# Varying an antibody against a *Bifiguratus adelaidae* protein

The target was a protein from *Bifiguratus adelaidae* annotated as containing a bacterial transcription activator effector binding domain. The sequence used may represent a single domain.

Target: MGYQIVDIPERHFLVNEVTIKDHHTSTWKPITDAAFSYLKQFADEAGVALKNETKLYPDDPSDVSLAEVRFWPGYRLADNADIRAIKSKIASTQVRPTSDLAKVDFKVVTLPKQKGAIAFHDAKVDSDGDGKSWGALWAALEGDQDWAMNSQQHLVYSMVRDGDRPEVGYDIVIPVIPKQ

Starting antibody Fv: VH: EVQLVESGAEVKKPGASVKVSCKASGYTFITYFIHWVRQAPGQRLEWMGWINPARSKTKYSQKFQDRVTITRDTSASTAYMELSSLRSEDTAIYYCARPPPFGDDSPFWLNLGKLAYWGQGTLVTVSS VL: QSALTQPASVSGSPGQSITISCTGTSSDVEDEFSVSWFQQHPGKAPKLMLYDDSKRASGVSSRFSGSKSGNTASLTISGLQAEDEADYYCSSLTSNKAVVFGGGTKLTVL

The site included the loop and helix from I20 to K29, the stretch from K55 to V69, and the loop and helix from S127 to E142. Binder residues are labelled VH or VL and numbered sequentially along each chain; unlabelled residues belong to the target.

Every structure and binding outcome here came from computation, not experiment. Each trial altered the best design so far, called the reference, and was compared with it.

## Trial 1: VH I30H, VL D53P

Changing VH I to H at position 30 and VL D to P at position 53 sent computed binding sharply down. VH I30, in CDR-H1, had rested against W138 and A139, while VL D53, in CDR-L2, had hydrogen-bonded to H24. Histidine is more polar than isoleucine, and proline cannot supply that bond. Either could have mattered, but the variant could not be placed reliably on the target.

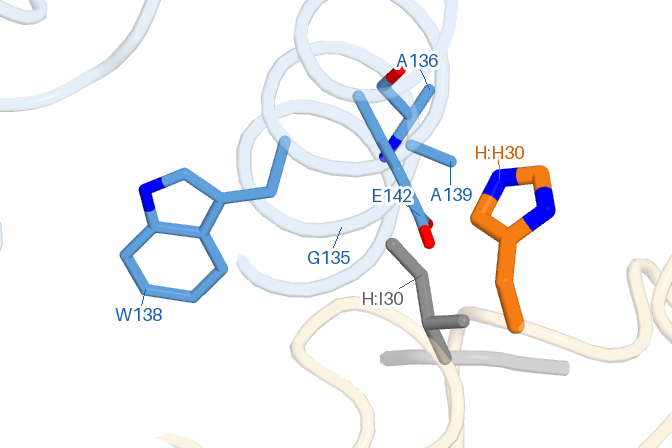
VH I to H at position 30 near W138 and A139, with the old side chain gray, the new one orange and target residues blue. Each close-up shows one of several predicted models, with close polar atoms joined by dashes; the text goes by what most predictions agree on, which may be fewer bonds.

## Trial 2: VH L110I, VL L93I

L to I at both VH position 110 and VL position 93 gave a poorer predicted binder. In CDR-H3, VH I110 still touched H23, T25 and W28, but in CDR-L3, VL I93 lost the leucine's contact with L66. Isoleucine branches closer to the backbone, which may have spoiled that fit. A new backbone hydrogen bond between VH G103 and D128 did not compensate.

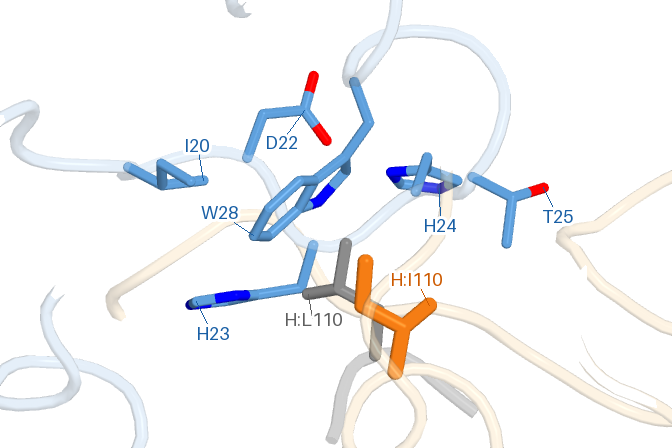
VH L to I at position 110 beside H23, T25 and W28.

## Trial 3: VH I30Q, G103L, P107Y

With VH I to Q at position 30, G to L at position 103 and P to Y at position 107, computed binding fell steeply. VH I30 had met W138 and A139, VH G103 had grazed the D128–D130 loop, and VH P107 had lain against W28. Larger side chains may have disturbed CDR-H3, though the pose was too uncertain to tell.

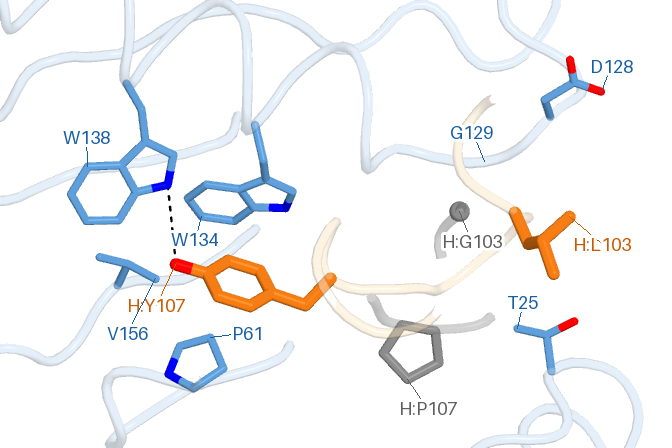
VH P to Y at position 107 and G to L at position 103, with T25, P61, D128 and G129.

## Trial 4: VH R55K, VL F33V

VH R to K at position 55 and VL F to V at position 33 lowered computed binding. VH K55, in CDR-H2, preserved the salt bridge to D60 and also touched W138. VL V33, in CDR-L1, still met H23. The contacts did not explain the decline.

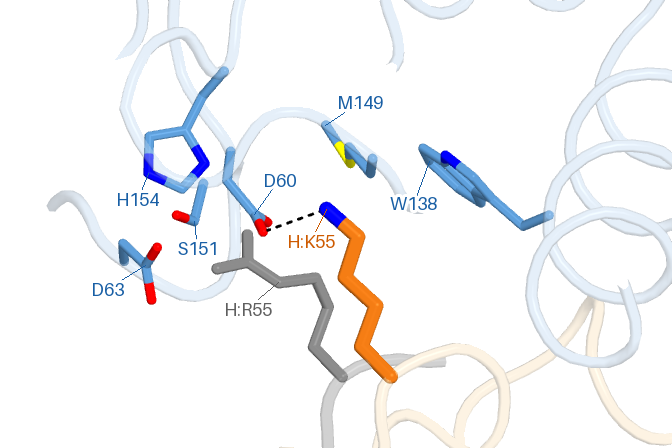
VH R to K at position 55 near D60 and W138.

## Trial 5: VH F108W, VL K97R

Computed binding held about level after VH F to W at position 108 and VL K to R at position 97. The larger ring of VH W108 stayed against P61. VL R97, in CDR-L3, hydrogen-bonded to the backbone of S62 and V64, where lysine had used P61 and V64. Similar chemistry apparently did similar work.

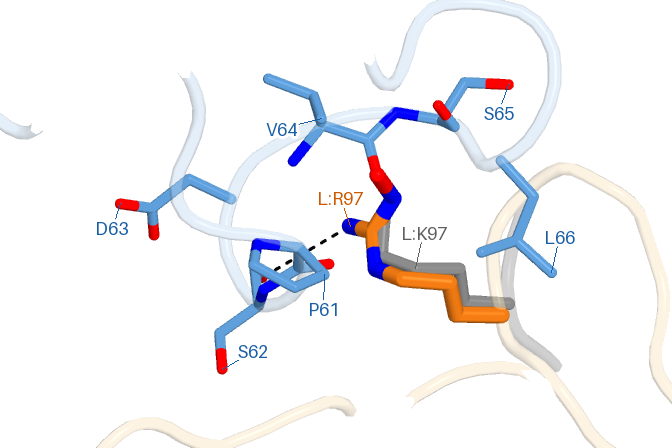
VL K to R at position 97 alongside P61, S62, V64 and L66.

## Trial 6: VL F33L, D52L, T94S

VL F to L at position 33, D to L at position 52 and T to S at position 94 made a poorer predicted binder. VL F33 had contacted H23, and VL T94 had only brushed L66. VL D52 had lain against H24 and hydrogen-bonded to T25, including its backbone. A leucine side chain cannot accept hydrogen bonds, a plausible cost, but no dependable pose emerged.

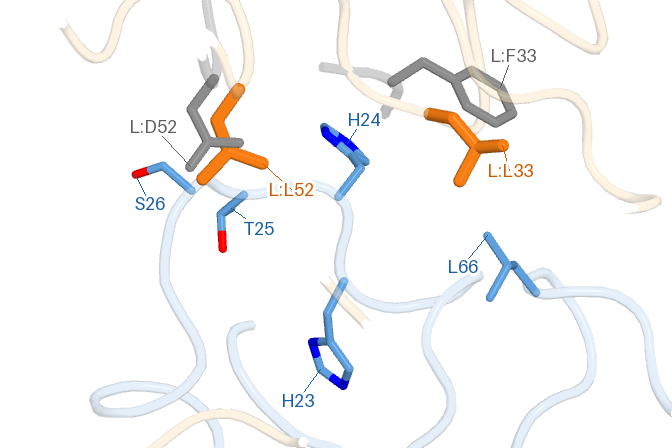
VL D to L at position 52 and F to L at position 33 near H23, H24 and T25.

## Trial 7: VH K114Y, VL E32Y

VH K to Y at position 114 and VL E to Y at position 32 left computed binding essentially unchanged. VH position 114 remained marginal, near T25. VL Y32 gave up the glutamate's contacts with K21 and D22 and its backbone hydrogen bond with H23. VH L110 also left H23 and T25, but VH D104 gained hydrogen bonds to the backbone of G129 and D130, perhaps balancing the losses.

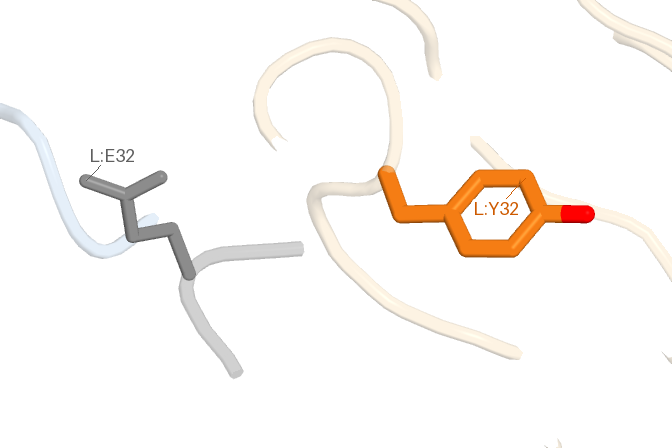
VL E to Y at position 32, with the old binder overlaid on the new pose and no target residue near enough to draw.

## Trial 8: VH L110M, VL Y51L, D53G

Combining VH L to M at position 110 with VL Y to L at position 51 and D to G at position 53 produced a much poorer predicted binder. All had bordered the H23–W28 segment, although the framework residue VL Y51 only skimmed T25. Glycine removed the side chain that bonded to H24, but without a trustworthy pose the cause remained open.

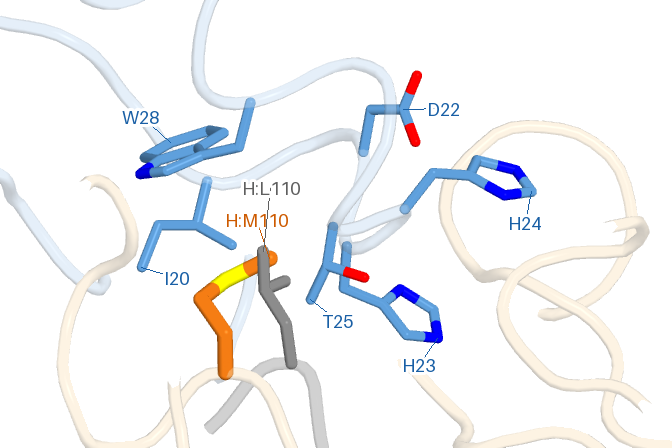
VH L to M at position 110 near H23, T25 and W28.

## Trial 9: VH F102Q, W109I

After VH F to Q at position 102 and W to I at position 109, computed binding was much the same. VH Q102 lost the contact with G131 and only grazed D128 and G129. VH I109 kept P61 and L66 but no longer reached W28, Y57 or V69. The tryptophan's broad contact was evidently dispensable in this combination.

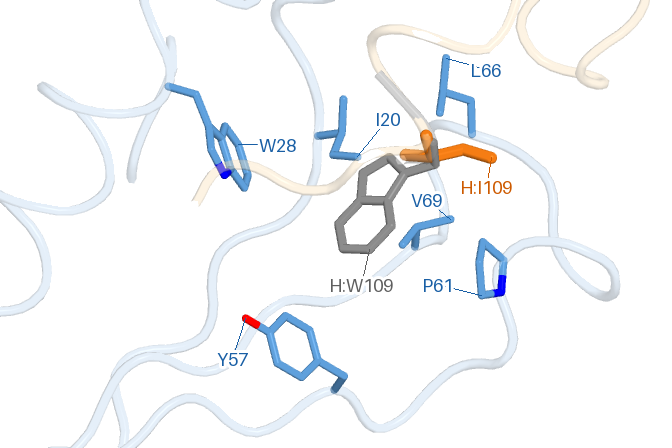
VH W to I at position 109 among W28, Y57, P61, L66 and V69.

## Trial 10: VH N52K, VL S34G, Y51N

Computed binding went down with VH N to K at position 52, VL S to G at position 34 and VL Y to N at position 51. VH N52 had hydrogen-bonded to S62, VL S34 had touched H24, and VL Y51 had sat at the edge of T25. The longer lysine or the trimmed VL side chains may have fitted badly; the model offered no clear placement.

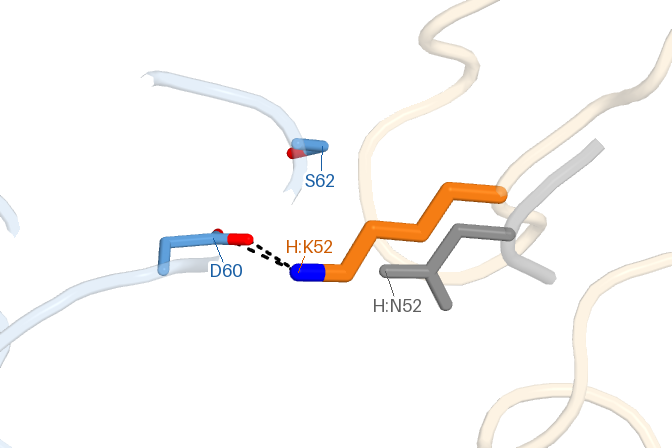
VH N to K at position 52 near D60 and S62.

## Trial 11: VH I30V, VL S34A

VH I to V at position 30 and VL S to A at position 34 raised computed binding. VH V30 met G135 and A139 instead of W138 and A139, while VL A34 touched H23 as well as H24. A compact nonpolar group plausibly suited the small residues of that helix, although neither change was tested alone. Both were carried into the new reference.

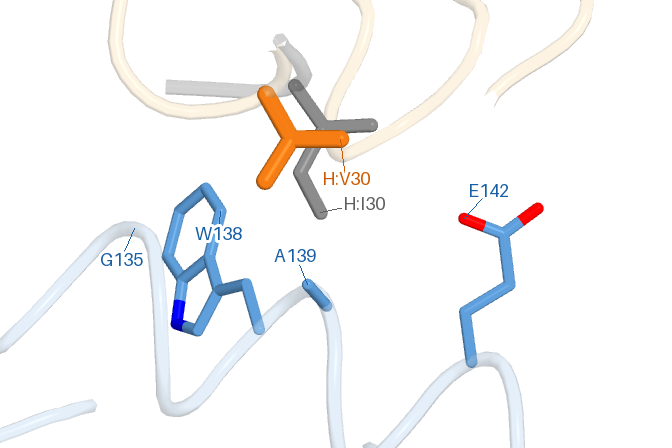
VH I to V at position 30 beside G135, W138 and A139.

## Trial 12: VH F102Y, VL E32F

VH F to Y at position 102 and VL E to F at position 32 drove computed binding far down. VH Y102 left G131 and scarcely reached D128, and VL F32 lost the glutamate's hold on K21, D22 and H23. VH W109 also parted from W28, and VL A34 from H23 and H24, suggesting a wider shift of the interface.

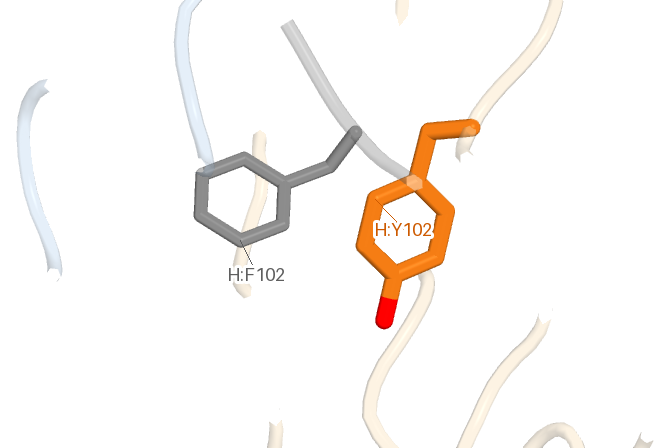
VH F to Y at position 102, with the old binder superimposed on the new pose and no target residue close enough to show.

## Trial 13: VH K57N, D104E, VL D53E

The variant with VH K to N at position 57, VH D to E at position 104 and VL D to E at position 53 was a far poorer predicted binder. Asparagine removed the charge that had paired with D60 and D63. The glutamates kept their charge but added length, perhaps misplacing the bonds from VH D104 to K55 and Y170 and from VL D53 to H24. The pose was too doubtful to check.

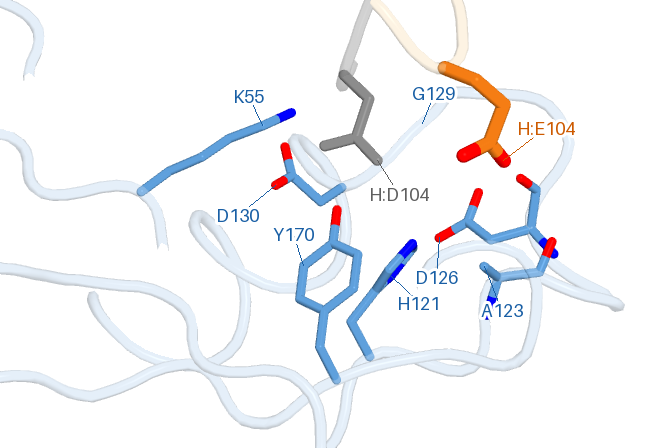
VH D to E at position 104 near K55, D130 and Y170.

## Trial 14: VL D52M, S95V

Computed binding dropped heavily with VL D to M at position 52 and S to V at position 95. Methionine, like leucine earlier, lacked the carboxylate that suited T25. Valine could in principle keep the backbone hydrogen bond between VL S95 and L66, but its branching might have crowded it. No reliable structure distinguished these possibilities.

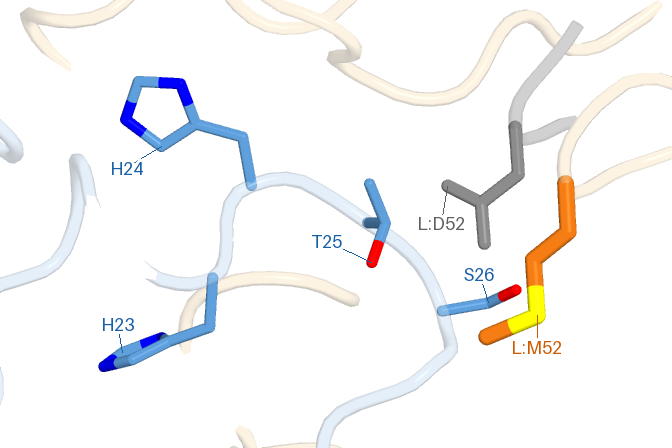
VL D to M at position 52 beside H24 and T25.

## Trial 15: VH F102Y, G103E, VL E32F

VH F to Y at position 102, VH G to E at position 103 and VL E to F at position 32 yielded a better predicted binder. VH Y102 retained contact with G131, and VH E103 reached T25, whereas glycine had skirted the D128–D130 loop. VL F32 made no lasting contact. VH D105 gained a hydrogen bond to W28 and a salt bridge to K55, though VH W50 and VH K57 lost contact with S62.

Only VH E103 separated this design from trial 12, so it accounted for the reversal in this background, perhaps by reshaping CDR-H3. All three changes entered the reference.

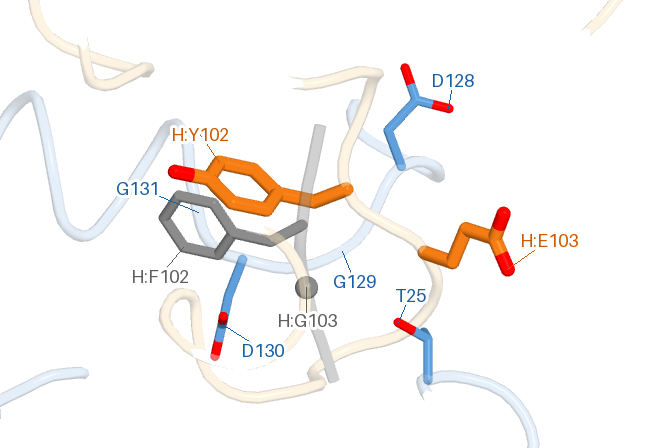
VH F to Y at position 102 and G to E at position 103, with T25 and the D128–G131 segment.

## Trial 16: VH S106Y, VL D52F, S95T

With VH S to Y at position 106, VL D to F at position 52 and VL S to T at position 95, computed binding went down markedly. VH Y106 still met W28, and VL T95 kept its backbone bond with L66. VL F52, however, lost H24 and the hydrogen bond to the T25 backbone, a likely contributor. VH E103 also left T25, and VH D105 lost its earlier hydrogen bond to W28 while gaining a backbone one.

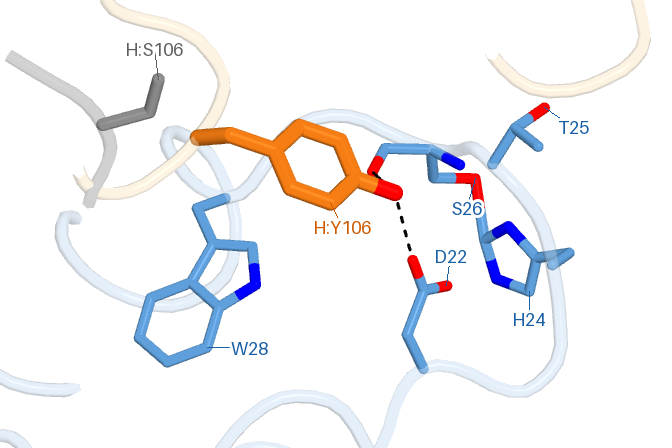
VH S to Y at position 106 near T25 and W28.

## Trial 17: VL A34S, K97A

VL A to S at position 34 and K to A at position 97 sent computed binding up. The restored VL S34 settled against H23, which alanine had only brushed. VL A97 kept L66 but gave up contact with S62 and hydrogen bonds to the backbone of P61 and V64. Those bonds were apparently expendable, though the contacts did not fully explain the gain. Both changes were kept.

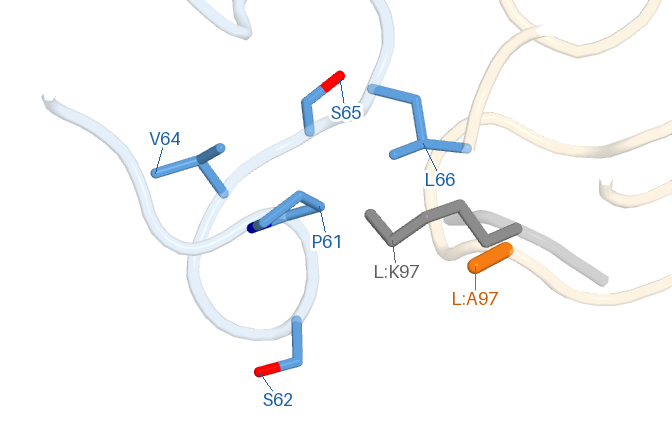
VL K to A at position 97 near P61, V64 and L66.

## The resulting design

Trial 17 gave the best design, a far better predicted binder than the start, with a confidently modelled interface. It differed from the start by carrying VH V30, VH Y102, VH E103, VL F32 and VL A97.

Final Fv: VH: EVQLVESGAEVKKPGASVKVSCKASGYTFVTYFIHWVRQAPGQRLEWMGWINPARSKTKYSQKFQDRVTITRDTSASTAYMELSSLRSEDTAIYYCARPPPYEDDSPFWLNLGKLAYWGQGTLVTVSS VL: QSALTQPASVSGSPGQSITISCTGTSSDVEDFFSVSWFQQHPGKAPKLMLYDDSKRASGVSSRFSGSKSGNTASLTISGLQAEDEADYYCSSLTSNAAVVFGGGTKLTVL

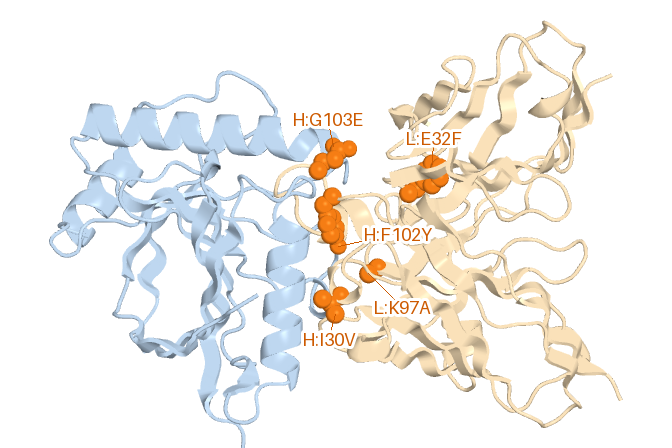
The whole final complex, with the target pale blue, the binder pale orange and side chains differing from the start as orange spheres.

## What the predictions favor

At H24 and T25, the predictions favored short hydrogen-bond acceptors at VL positions 52 and 53. Every variant replacing either aspartate was a poorer predicted binder, although each carried other changes. Opposite charges were matched elsewhere, with VH R55 and VH K57 facing D60 and VH D105 facing K55.

Nonpolar contacts came from VH P107 at W28, VH F108 and VH W109 around P61, VH L110 at I20 and H23, VL F33 at H23, and VL L93 at L66. VH position 109 tolerated isoleucine in one combination, and alanine sufficed at VL position 97. A small nonpolar residue suited VH position 30, facing A139. VH Y102 with VL F32 was favored only alongside VH E103.

The predictions argued against hydrophobic side chains at VL position 52, larger polar ones at VH position 30, and removing the positive charge at VH position 57. Because changes came in groups, these preferences remained inferences, best applied with the neighboring residues in mind.